# Mutating a minibinder against a Bacillota recombinase

The starting design was a helical minibinder of 92 residues, modelled against a resolvase/invertase-type recombinase catalytic domain-containing protein from Bacillota. All structures and binding effects described here were computed, and none were measured.

Target sequence: MQKLKMAAYCRVSTDQEEQLLSYENQVNYYTNYISENPLYEYAGTYADEGISGTNTKKRDEFNRMIADCRAGKIDMIITKSISRFARNTLDCLNYVRELKDLGIGIIFEKENINNLRAKGEVLLTILSSLAQDESRSIS

Starting binder: MKLTRKEKIERLAEKFIEKSKENIKYIKEYGLSINIIDSFVVLFVDNLEVDDLEEFIKVVKKLIKKYGLEKELFGRIIKVLEEVLEERKKNQ

Folding the sequences together gives this model.
């Protein structure tokens, strides 16, 4: 029986000293969480700088993780929350749909949602509603 | 035609209230985690700069009073908005 390949997606602090500790703590947490579950095989931790915001939009590790998903290297993603995963609701909606179409699960720990389970369709409904409002900006 | 900055913020705040009410309804109906509210708030205002976010929060507070909205859940929403504002001020 082949284990599911689970990756973690993380955001790390912009403070250099806190960033190293934050990264190491998150890697240790997810490595232990994933490795001690017989259903999963650890597929790596992908970490980008920053919590959220308009100041920086670098998502090199997120993009690498998505490419690995498309290449069949990842079966599941775990991340702390919806707001850590996406920059805005349209972005979140698009990736959640793509990953679902690939059969790849996303676990949002804080919200206690797996996108492939029954509540995943409700999440998509909420995200669709929210995404319409994000097209408006103050400019 | 153009809306002023103030009018744009007022429109956005009205929409935010409307969507917040809808999301609360979905959360209650389907037994979802209340933590979805927090993520909604963060995502909705991600593109607002500090000055716009500050004014947005003032308008949202006025609308909560105006419409007599539920104090517990909308109090949580205001708390999250203020935490986002404080975080962004630190990063200026």
């Amino acid at each position: 029986m082949q284990k599911l390949k689970m990756a973690a997606y993380c955001r790390v602090s912009t403070d250099q000293e806190e960033q190293l500790l934050s990264y190491e703590n998150q890697v240790n947490y997810y490595t232990n969480y994933i490795s001690e579950n017989p259903l999963y095989e650890y597929a790596g931790t992908y970490a980008d700088e920053g919590i959220s915001g308009t100041n920086t939009k670098k998502r090199d590790e997120f993009n690498r993780m998505i490419a690995d998903c498309r290449a069949g290297k990842i079966d599941m993603i775990i991340t702390k929350s919806i707001s850590r995963f996406a920059r805005n609701t349209l972005d979140c909606l698009n990736y959640v749909r793509e990953l679902k179409d690939l059969g790849i699960g996303i676990i949002f720990e804080k919200e206690n949602i797996n996108n492939l389970r029954a509540k995943g369709e409700v999440l998509l409904t909420i995200l669709s509603s929210l995404a319409q409002d994000e097209s408006r900006s103050i400019s | 035609m153009k809306l002023t900055r103030k009018e744009k913020i007022e429109r956005l705040a009205e929409k935010f209230i409307e969507k917040s009410k809808e999301n609360i309804k979905y959360i209650k109906e389907y037994g979802l985690s209340i933590n979805i509210i927090d993520s909604f708030v963060v995502l909705f205002v991600d593109n607002l700069e500090v000055d716009d976010l500050e004014e947005f929060i003032k308008v949202v507070k006025k609308l909560i009073k105006k419409y007599g909205l539920e104090k517990e859940l909308f109090g949580r929403i205001i708390k999250v908005l203020e935490e986002v504002l404080e975080e962004r001020k630190k990063n200026q």

The binder's first helix lay along the target from Val122 to Ser139. Its second helix met target Ile82, Ser83, Asn88 and Leu130, as well as Lys110, Glu111 and Ile113. In the loop between these helices, binder Leu32 rested against target Lys119 and Val122. Each round mutated the running best, initially this design, and was compared with it.

## Round 1: L12M and D46F

Binder Leu12, in helix 1, lay against target Ile138, while Asp46, in helix 2, grazed target Gly53 and Arg87. With L12M and D46F, the design ranked about level, and neither mutation was kept.

Phe46 settled against target Arg87 and Asn88, but Met12 had no stable partner and binder Leu48 also lost Ile138. The gain and losses may have cancelled.

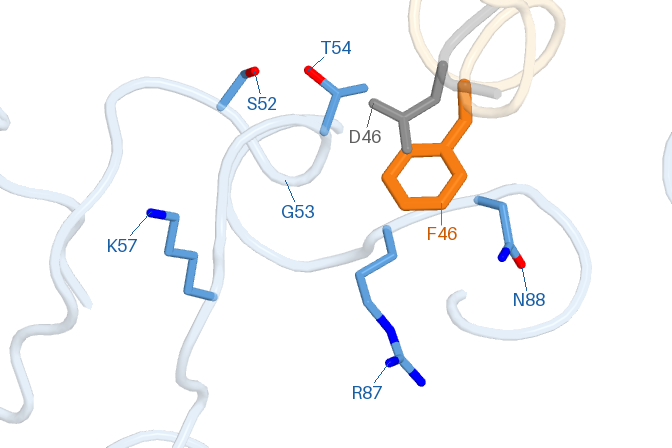
D46F near target Gly53, Arg87 and Asn88, with the old side chain in gray, the new one in orange and target residues in blue. Dashes in these pictures mark polar contacts in a single prediction; the text counts only contacts that most of the models share.

## Round 2: E22V and D46N

E22V replaced a helix 1 glutamate that hydrogen-bonded to target Ser129, and D46N removed the charge beside target Gly53 and Arg87. The pair outperformed the starting design in silico and became the running best.

Val22 contacted target Leu130, and Asn46 hydrogen-bonded to the backbone of target Thr54 and Arg87. An amide can donate a hydrogen bond to a backbone carbonyl, which a charged aspartate cannot. That may have helped, as may the new nonpolar contact, but the two effects were not separated.

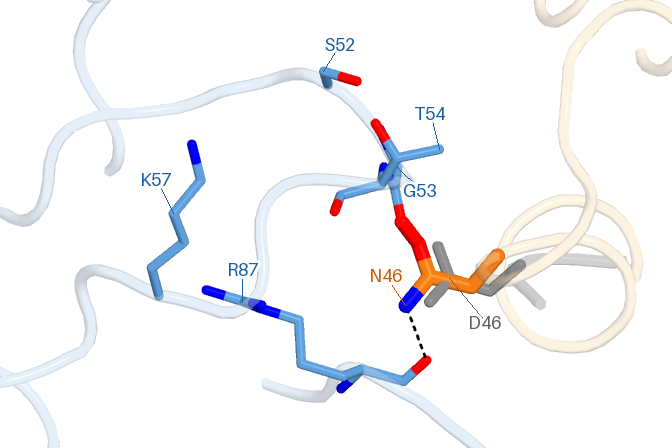
D46N beside target Gly53, Thr54 and Arg87.

## Round 3: R11N, V22L and L43D

In the binder, Arg11 had no steady target contact, Val22 touched target Leu130, and Leu43 nestled among target Ser83, Ala86, Arg87 and Asn88. The predicted effect of R11N, V22L and L43D was strongly negative, and they were discarded.

The binder could no longer be placed reliably on the target. Burying a charge at the enclosed position 43 was a plausible cause, though the other mutations may have contributed.

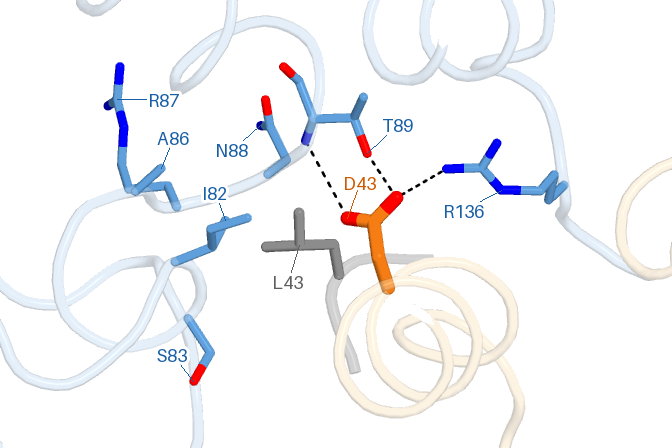
L43D among target Ser83, Ala86, Arg87 and Asn88.

## Round 4: F40V

F40V shrank a binder helix 2 side chain that leaned on target Leu130. The variant ranked higher and became the running best.

Val40 still reached Leu130, which binder Phe44 now touched too. Binder Asn23 gained target Ile126 and binder Leu43 gained target Cys92, while binder Val22 lost Leu130 and binder Tyr26 lost Ile126. The smaller side chain probably let its neighbours settle more closely against the target.

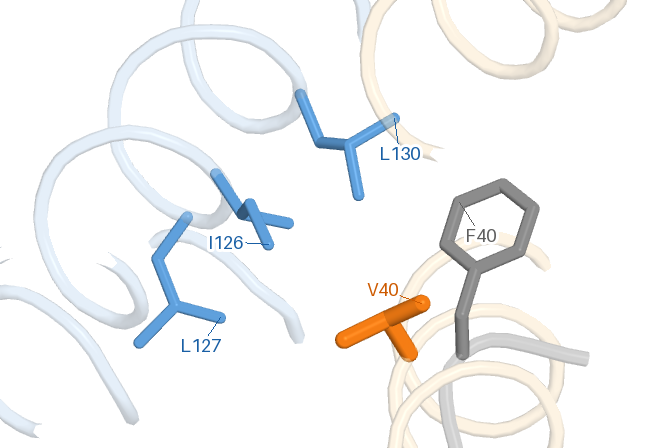
F40V facing target Ile126, Leu127 and Leu130.

## Round 5: R11E, Y26L and Y30H

All three mutations fell in binder helix 1, where Arg11 lacked a stable partner, Tyr26 met target Thr125 and Tyr30 met target Val122. The predicted effect was positive, and all three were carried forward.

Glu11 formed a salt bridge with target Arg136, His30 stayed on Val122, and Leu26 only brushed target Val122, Thr125 and Ile126. Binder Leu12 also reached target Asp133. Better charge pairing or reduced bulk could explain the gain, and no mutation could be credited alone.

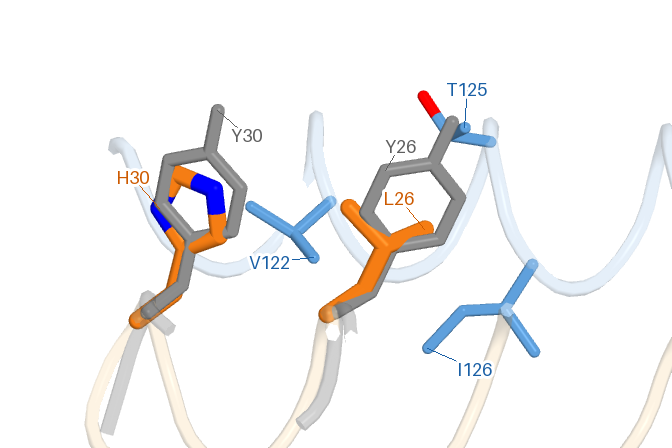
Y26L and Y30H along target Val122, Thr125 and Ile126.

## Round 6: K58E and L73D

Neither binder Lys58, in helix 3, nor Leu73, in helix 4, made a lasting contact with the target. K58E and L73D left the ranking essentially unchanged and were not adopted.

Both new residues also stayed off the interface, which probably explained the indifference, although binder Val40 picked up target Ile126.

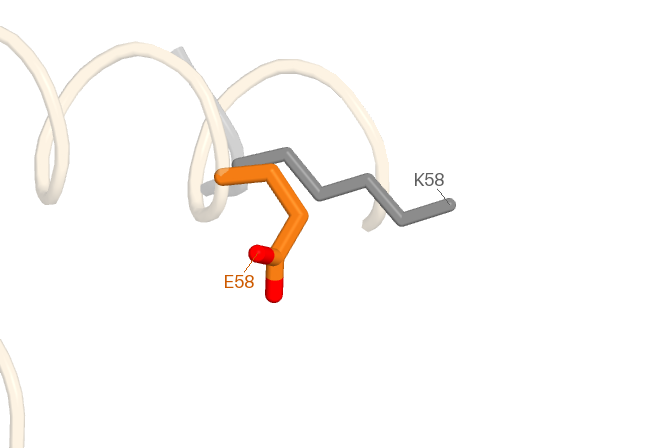
K58E, with no target residue close enough to be drawn.

## Round 7: N35D, E49L and E87N

Binder Asn35, in helix 2, hydrogen-bonded to the backbone of target Lys110 and touched target Glu111. The binder's loop residue Glu49 had no steady partner, and its helix 4 residue Glu87 skimmed target Ser52. The predicted effect of the three mutations was neutral, so the running best stood.

Asp35 kept contact with Lys110 without the hydrogen bond, and neither Leu49 nor Asn87 engaged the target. A new salt bridge from binder Lys15 to target Asp133 brought no evident net gain.

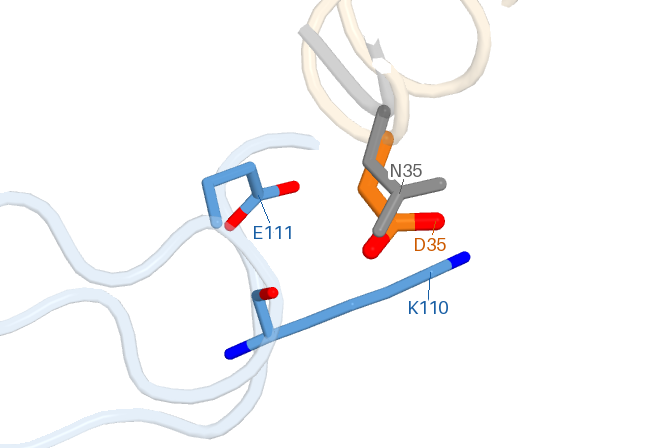
N35D next to target Lys110 and Glu111.

## Round 8: K21I and I36V

K21I changed a helix 1 residue with no stable target contact, and I36V shortened a helix 2 side chain lying against target Glu111 and Ile113. The variant ranked alongside the running best and was set aside.

Ile21 found no partner, and Val36 kept Glu111 but lost Ile113. A slightly smaller nonpolar residue seemed to suffice here.

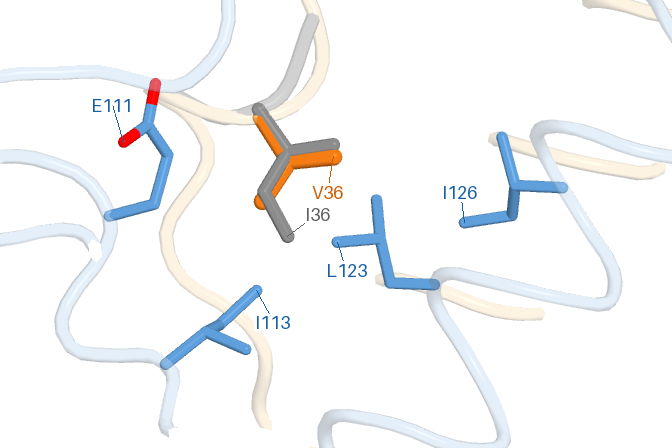
I36V near target Glu111, Ile113, Leu123 and Ile126.

## Round 9: F44E

Binder Phe44, in helix 2, spread its ring across target Leu130, Asp133 and Glu134. F44E underperformed by a wide margin in silico and was dropped.

Glu44 still touched Leu130, hydrogen-bonded to target Thr89 and formed a salt bridge with target Arg136. However, it lost Asp133 and Glu134, and binder Lys19 came away from target Ser129. The new polar bonds apparently could not repay the loss of a broad nonpolar surface and the cost of a negative charge near two acidic residues.

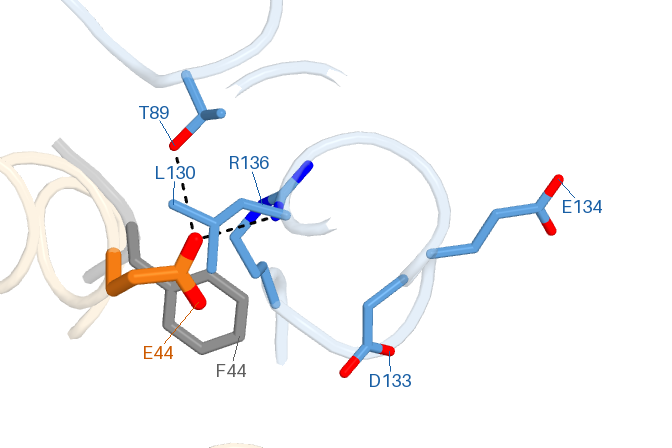
F44E amid target Thr89, Leu130, Asp133, Glu134 and Arg136.

## Round 10: S39N and F44Y

Binder Ser39, in helix 2, sat against target Ile82 and Ser83 and hydrogen-bonded to target Glu111, while Phe44 covered target Leu130, Asp133 and Glu134. With S39N and F44Y, the design ranked far lower, and the running best was retained.

Asn39 hydrogen-bonded to Ser83 and Glu111 but lost Ile82. Tyr44 hydrogen-bonded to Asp133 but lost Glu134, and binder Lys15 came close to the similarly charged target Arg136. Either enlarged, more polar side chain may have disturbed a snug fit.

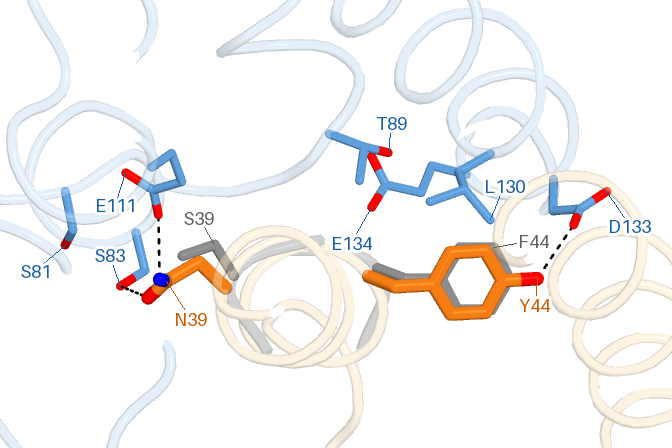
F44Y and S39N with target Ser83, Glu111, Leu130, Asp133 and Glu134.

## Round 11: K8H and I9S

Early in helix 1, binder Lys8 and Ile9 both rested on target Ile138. K8H and I9S had no appreciable predicted effect and were not kept.

His8 only grazed Ile138, and Ser9 made no steady contact. This grip on the end of the target chain therefore seemed to contribute little.

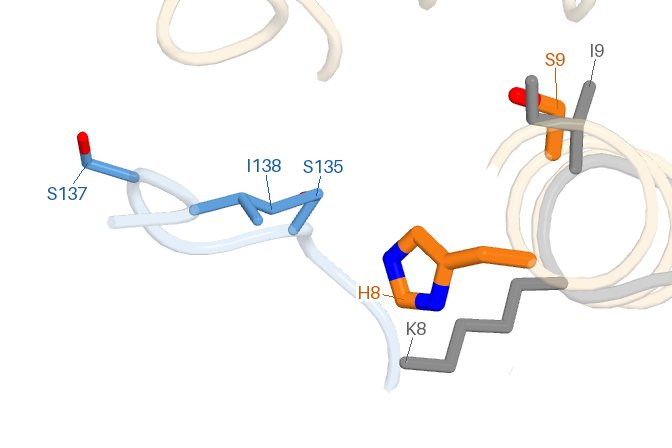
K8H and I9S near target Ser137 and Ile138.

## Round 12: K8R, I36Q and N91D

Binder Lys8 touched target Ile138, Ile36 lay on target Glu111 and Ile113, and Asn91, in helix 4, brushed target Ser52. The triple mutant ranked much lower and was discarded.

Arg8 skimmed target Ser137, Ile138 and Ser139, and Asp91 had no partner. Gln36 hydrogen-bonded to the Glu111 backbone but lost Ile113, while binder Ser33 lost Glu111 and binder Asn35 lost target Lys110. Since valine had been tolerated at position 36, a longer, polar side chain may have unsettled this patch, although I36Q was never tested alone.

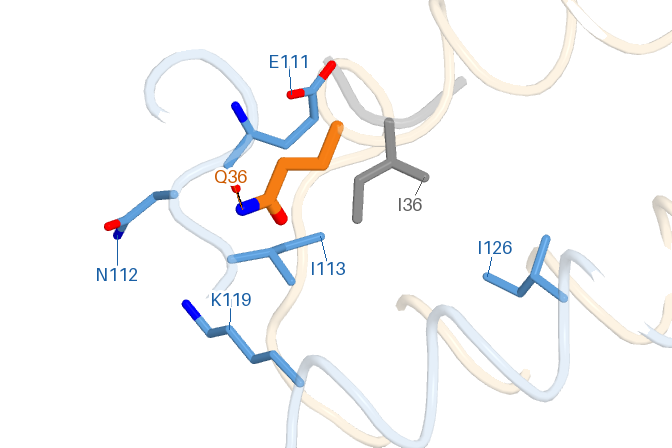
I36Q near target Glu111, Ile113 and Lys119.

## Round 13: L32V and E87Q

The binder's loop residue Leu32 contacted target Lys119 and Val122, and its Glu87 lightly touched target Ser52. L32V with E87Q performed on a par with the running best in silico and did not replace it.

Val32 held both partners, which probably explained the tolerance, and Gln87 had none. Nearby, binder Ile36 traded target Glu111 for Leu123.

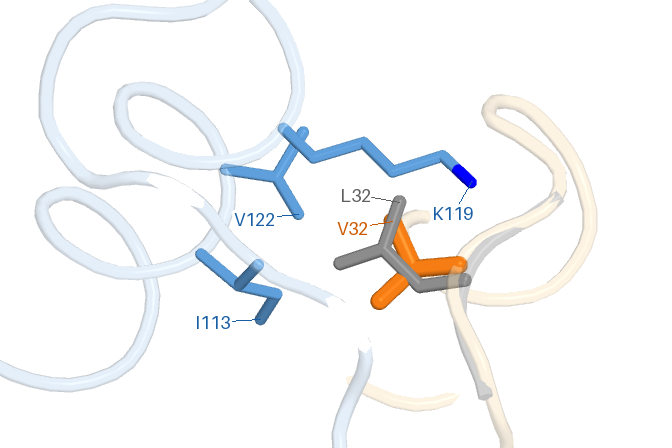
L32V beside target Lys119 and Val122.

## Round 14: N35D

N35D returned alone, replacing the binder amide that touched target Lys110 and Glu111 and hydrogen-bonded to the Lys110 backbone. The ranking hardly moved, and the mutation was left behind.

Asp35 stayed against both residues without the hydrogen bond, suggesting that this bond was dispensable.

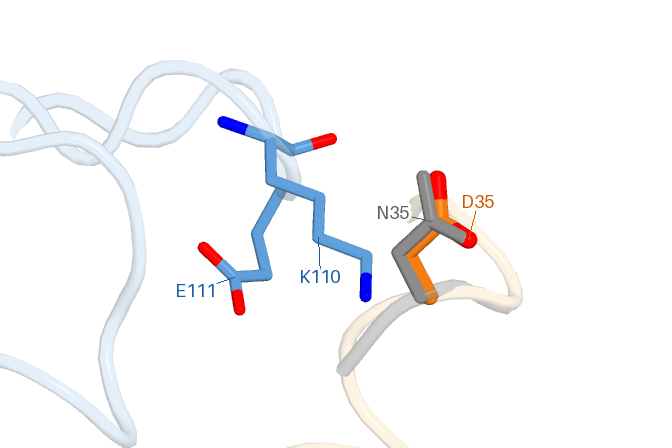
N35D against target Lys110 and Glu111.

## Round 15: L26F and E49D

Binder Leu26 made only glancing contact with target Val122, Thr125 and Ile126, and Glu49 had no stable partner. L26F with E49D underperformed in silico, so neither was carried forward.

Phe26 pressed more fully on those target residues, while Asp49 stayed unengaged. Binder Leu12 lost target Asp133, and binder Lys15 approached target Arg136, a like charge. A ring at position 26 may have shifted helix 1, consistent with the gain when Tyr26 was replaced, but neither round isolated this position.

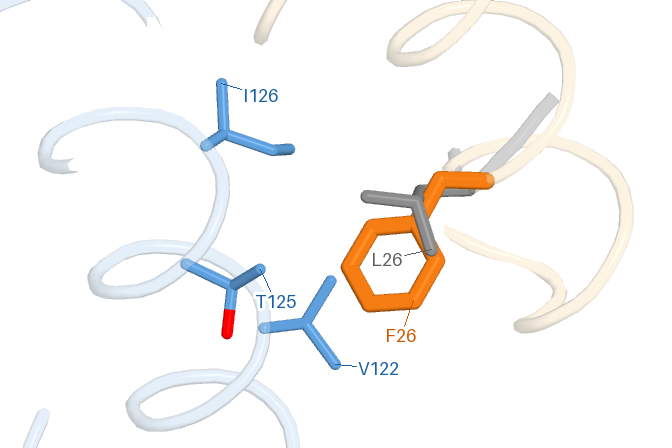
L26F against target Val122, Thr125 and Ile126.

## Round 16: L32I and E87K

L32I altered the binder's loop contact with target Lys119 and Val122, and E87K reversed a charge that grazed target Ser52. The predicted effect was negligible, and the running best stayed.

Ile32 kept both contacts, Lys87 made none, and binder Ile36 exchanged target Ile113 for Leu123. Position 32 appeared to accept any of the aliphatic shapes tried.

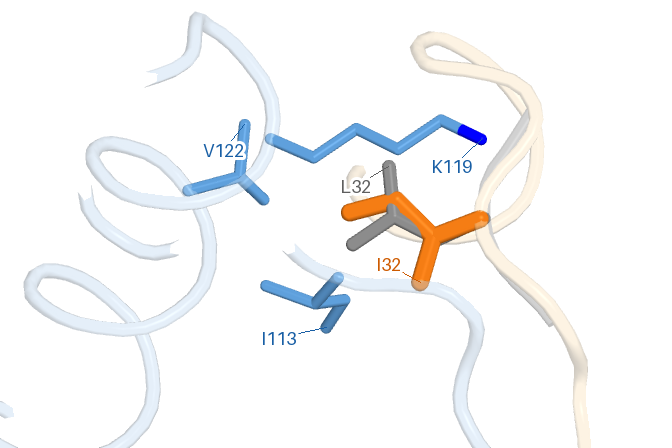
L32I beside target Lys119 and Val122.

## Round 17: F44L and E49Q

Binder Phe44 spanned target Leu130, Asp133 and Glu134, whereas Glu49 had no lasting contact. With F44L and E49Q, the design ranked lower, and both were dropped.

Leu44 reached only Glu134, Gln49 found no partner, and binder Ser39 lost target Ser83. Leucine was probably too small to cover the ring's footprint, although a contribution from E49Q could not be excluded.

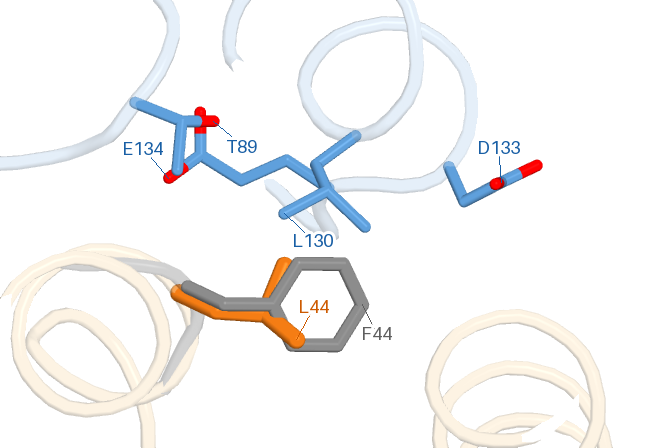
F44L near target Leu130, Asp133 and Glu134.

## The final design

The best design overall came from round 5 and carried R11E, E22V, Y26L, Y30H, F40V and D46N. It ranked far higher than the start, with a confidently predicted interface.

Final binder: MKLTRKEKIEELAEKFIEKSKVNIKLIKEHGLSINIIDSVVVLFVNNLEVDDLEEFIKVVKKLIKKYGLEKELFGRIIKVLEEVLEERKKNQ

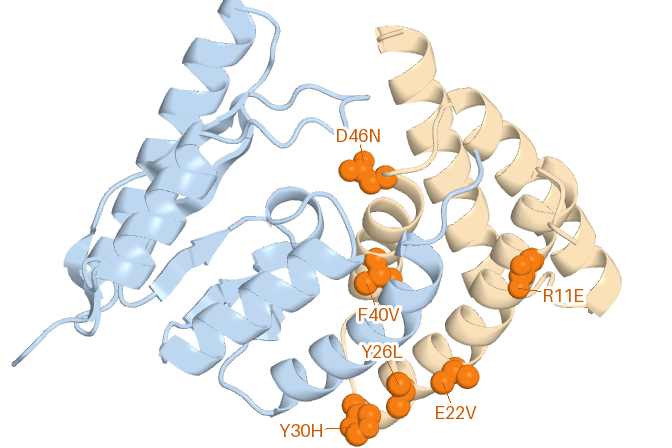
The whole final complex, with the target in pale blue, the binder in pale orange and side chains that differ from the start as orange spheres.

## What this target wants

The predictions favored an interface built on binder helix 2. The clearest preferences, each supported by a single mutation, were valine over phenylalanine at position 40, facing target Leu130, and phenylalanine at 44, across target Leu130, Asp133 and Glu134. Every design that replaced Phe44 ranked lower.

Evidence from combined mutations was less certain. It favored leucine at binder position 43 near target Ser83 and Asn88, a small serine at 39 by target Glu111, isoleucine or valine at 36, and asparagine at 46 for the target Arg87 backbone. In helix 1, the best design had glutamate at 11 opposite target Arg136, valine at 22, and the less bulky leucine and histidine at 26 and 30. Binder position 32 accepted leucine, valine or isoleucine, while 8, 9 and 35 tolerated some change.

The predictions argued against an acid at binder position 44 and, more tentatively, against an acid at 43, larger polar residues at 36 and 39, and a ring at 26. Extra hydrogen bonds or salt bridges did not rescue designs that gave up close nonpolar contacts in helix 2.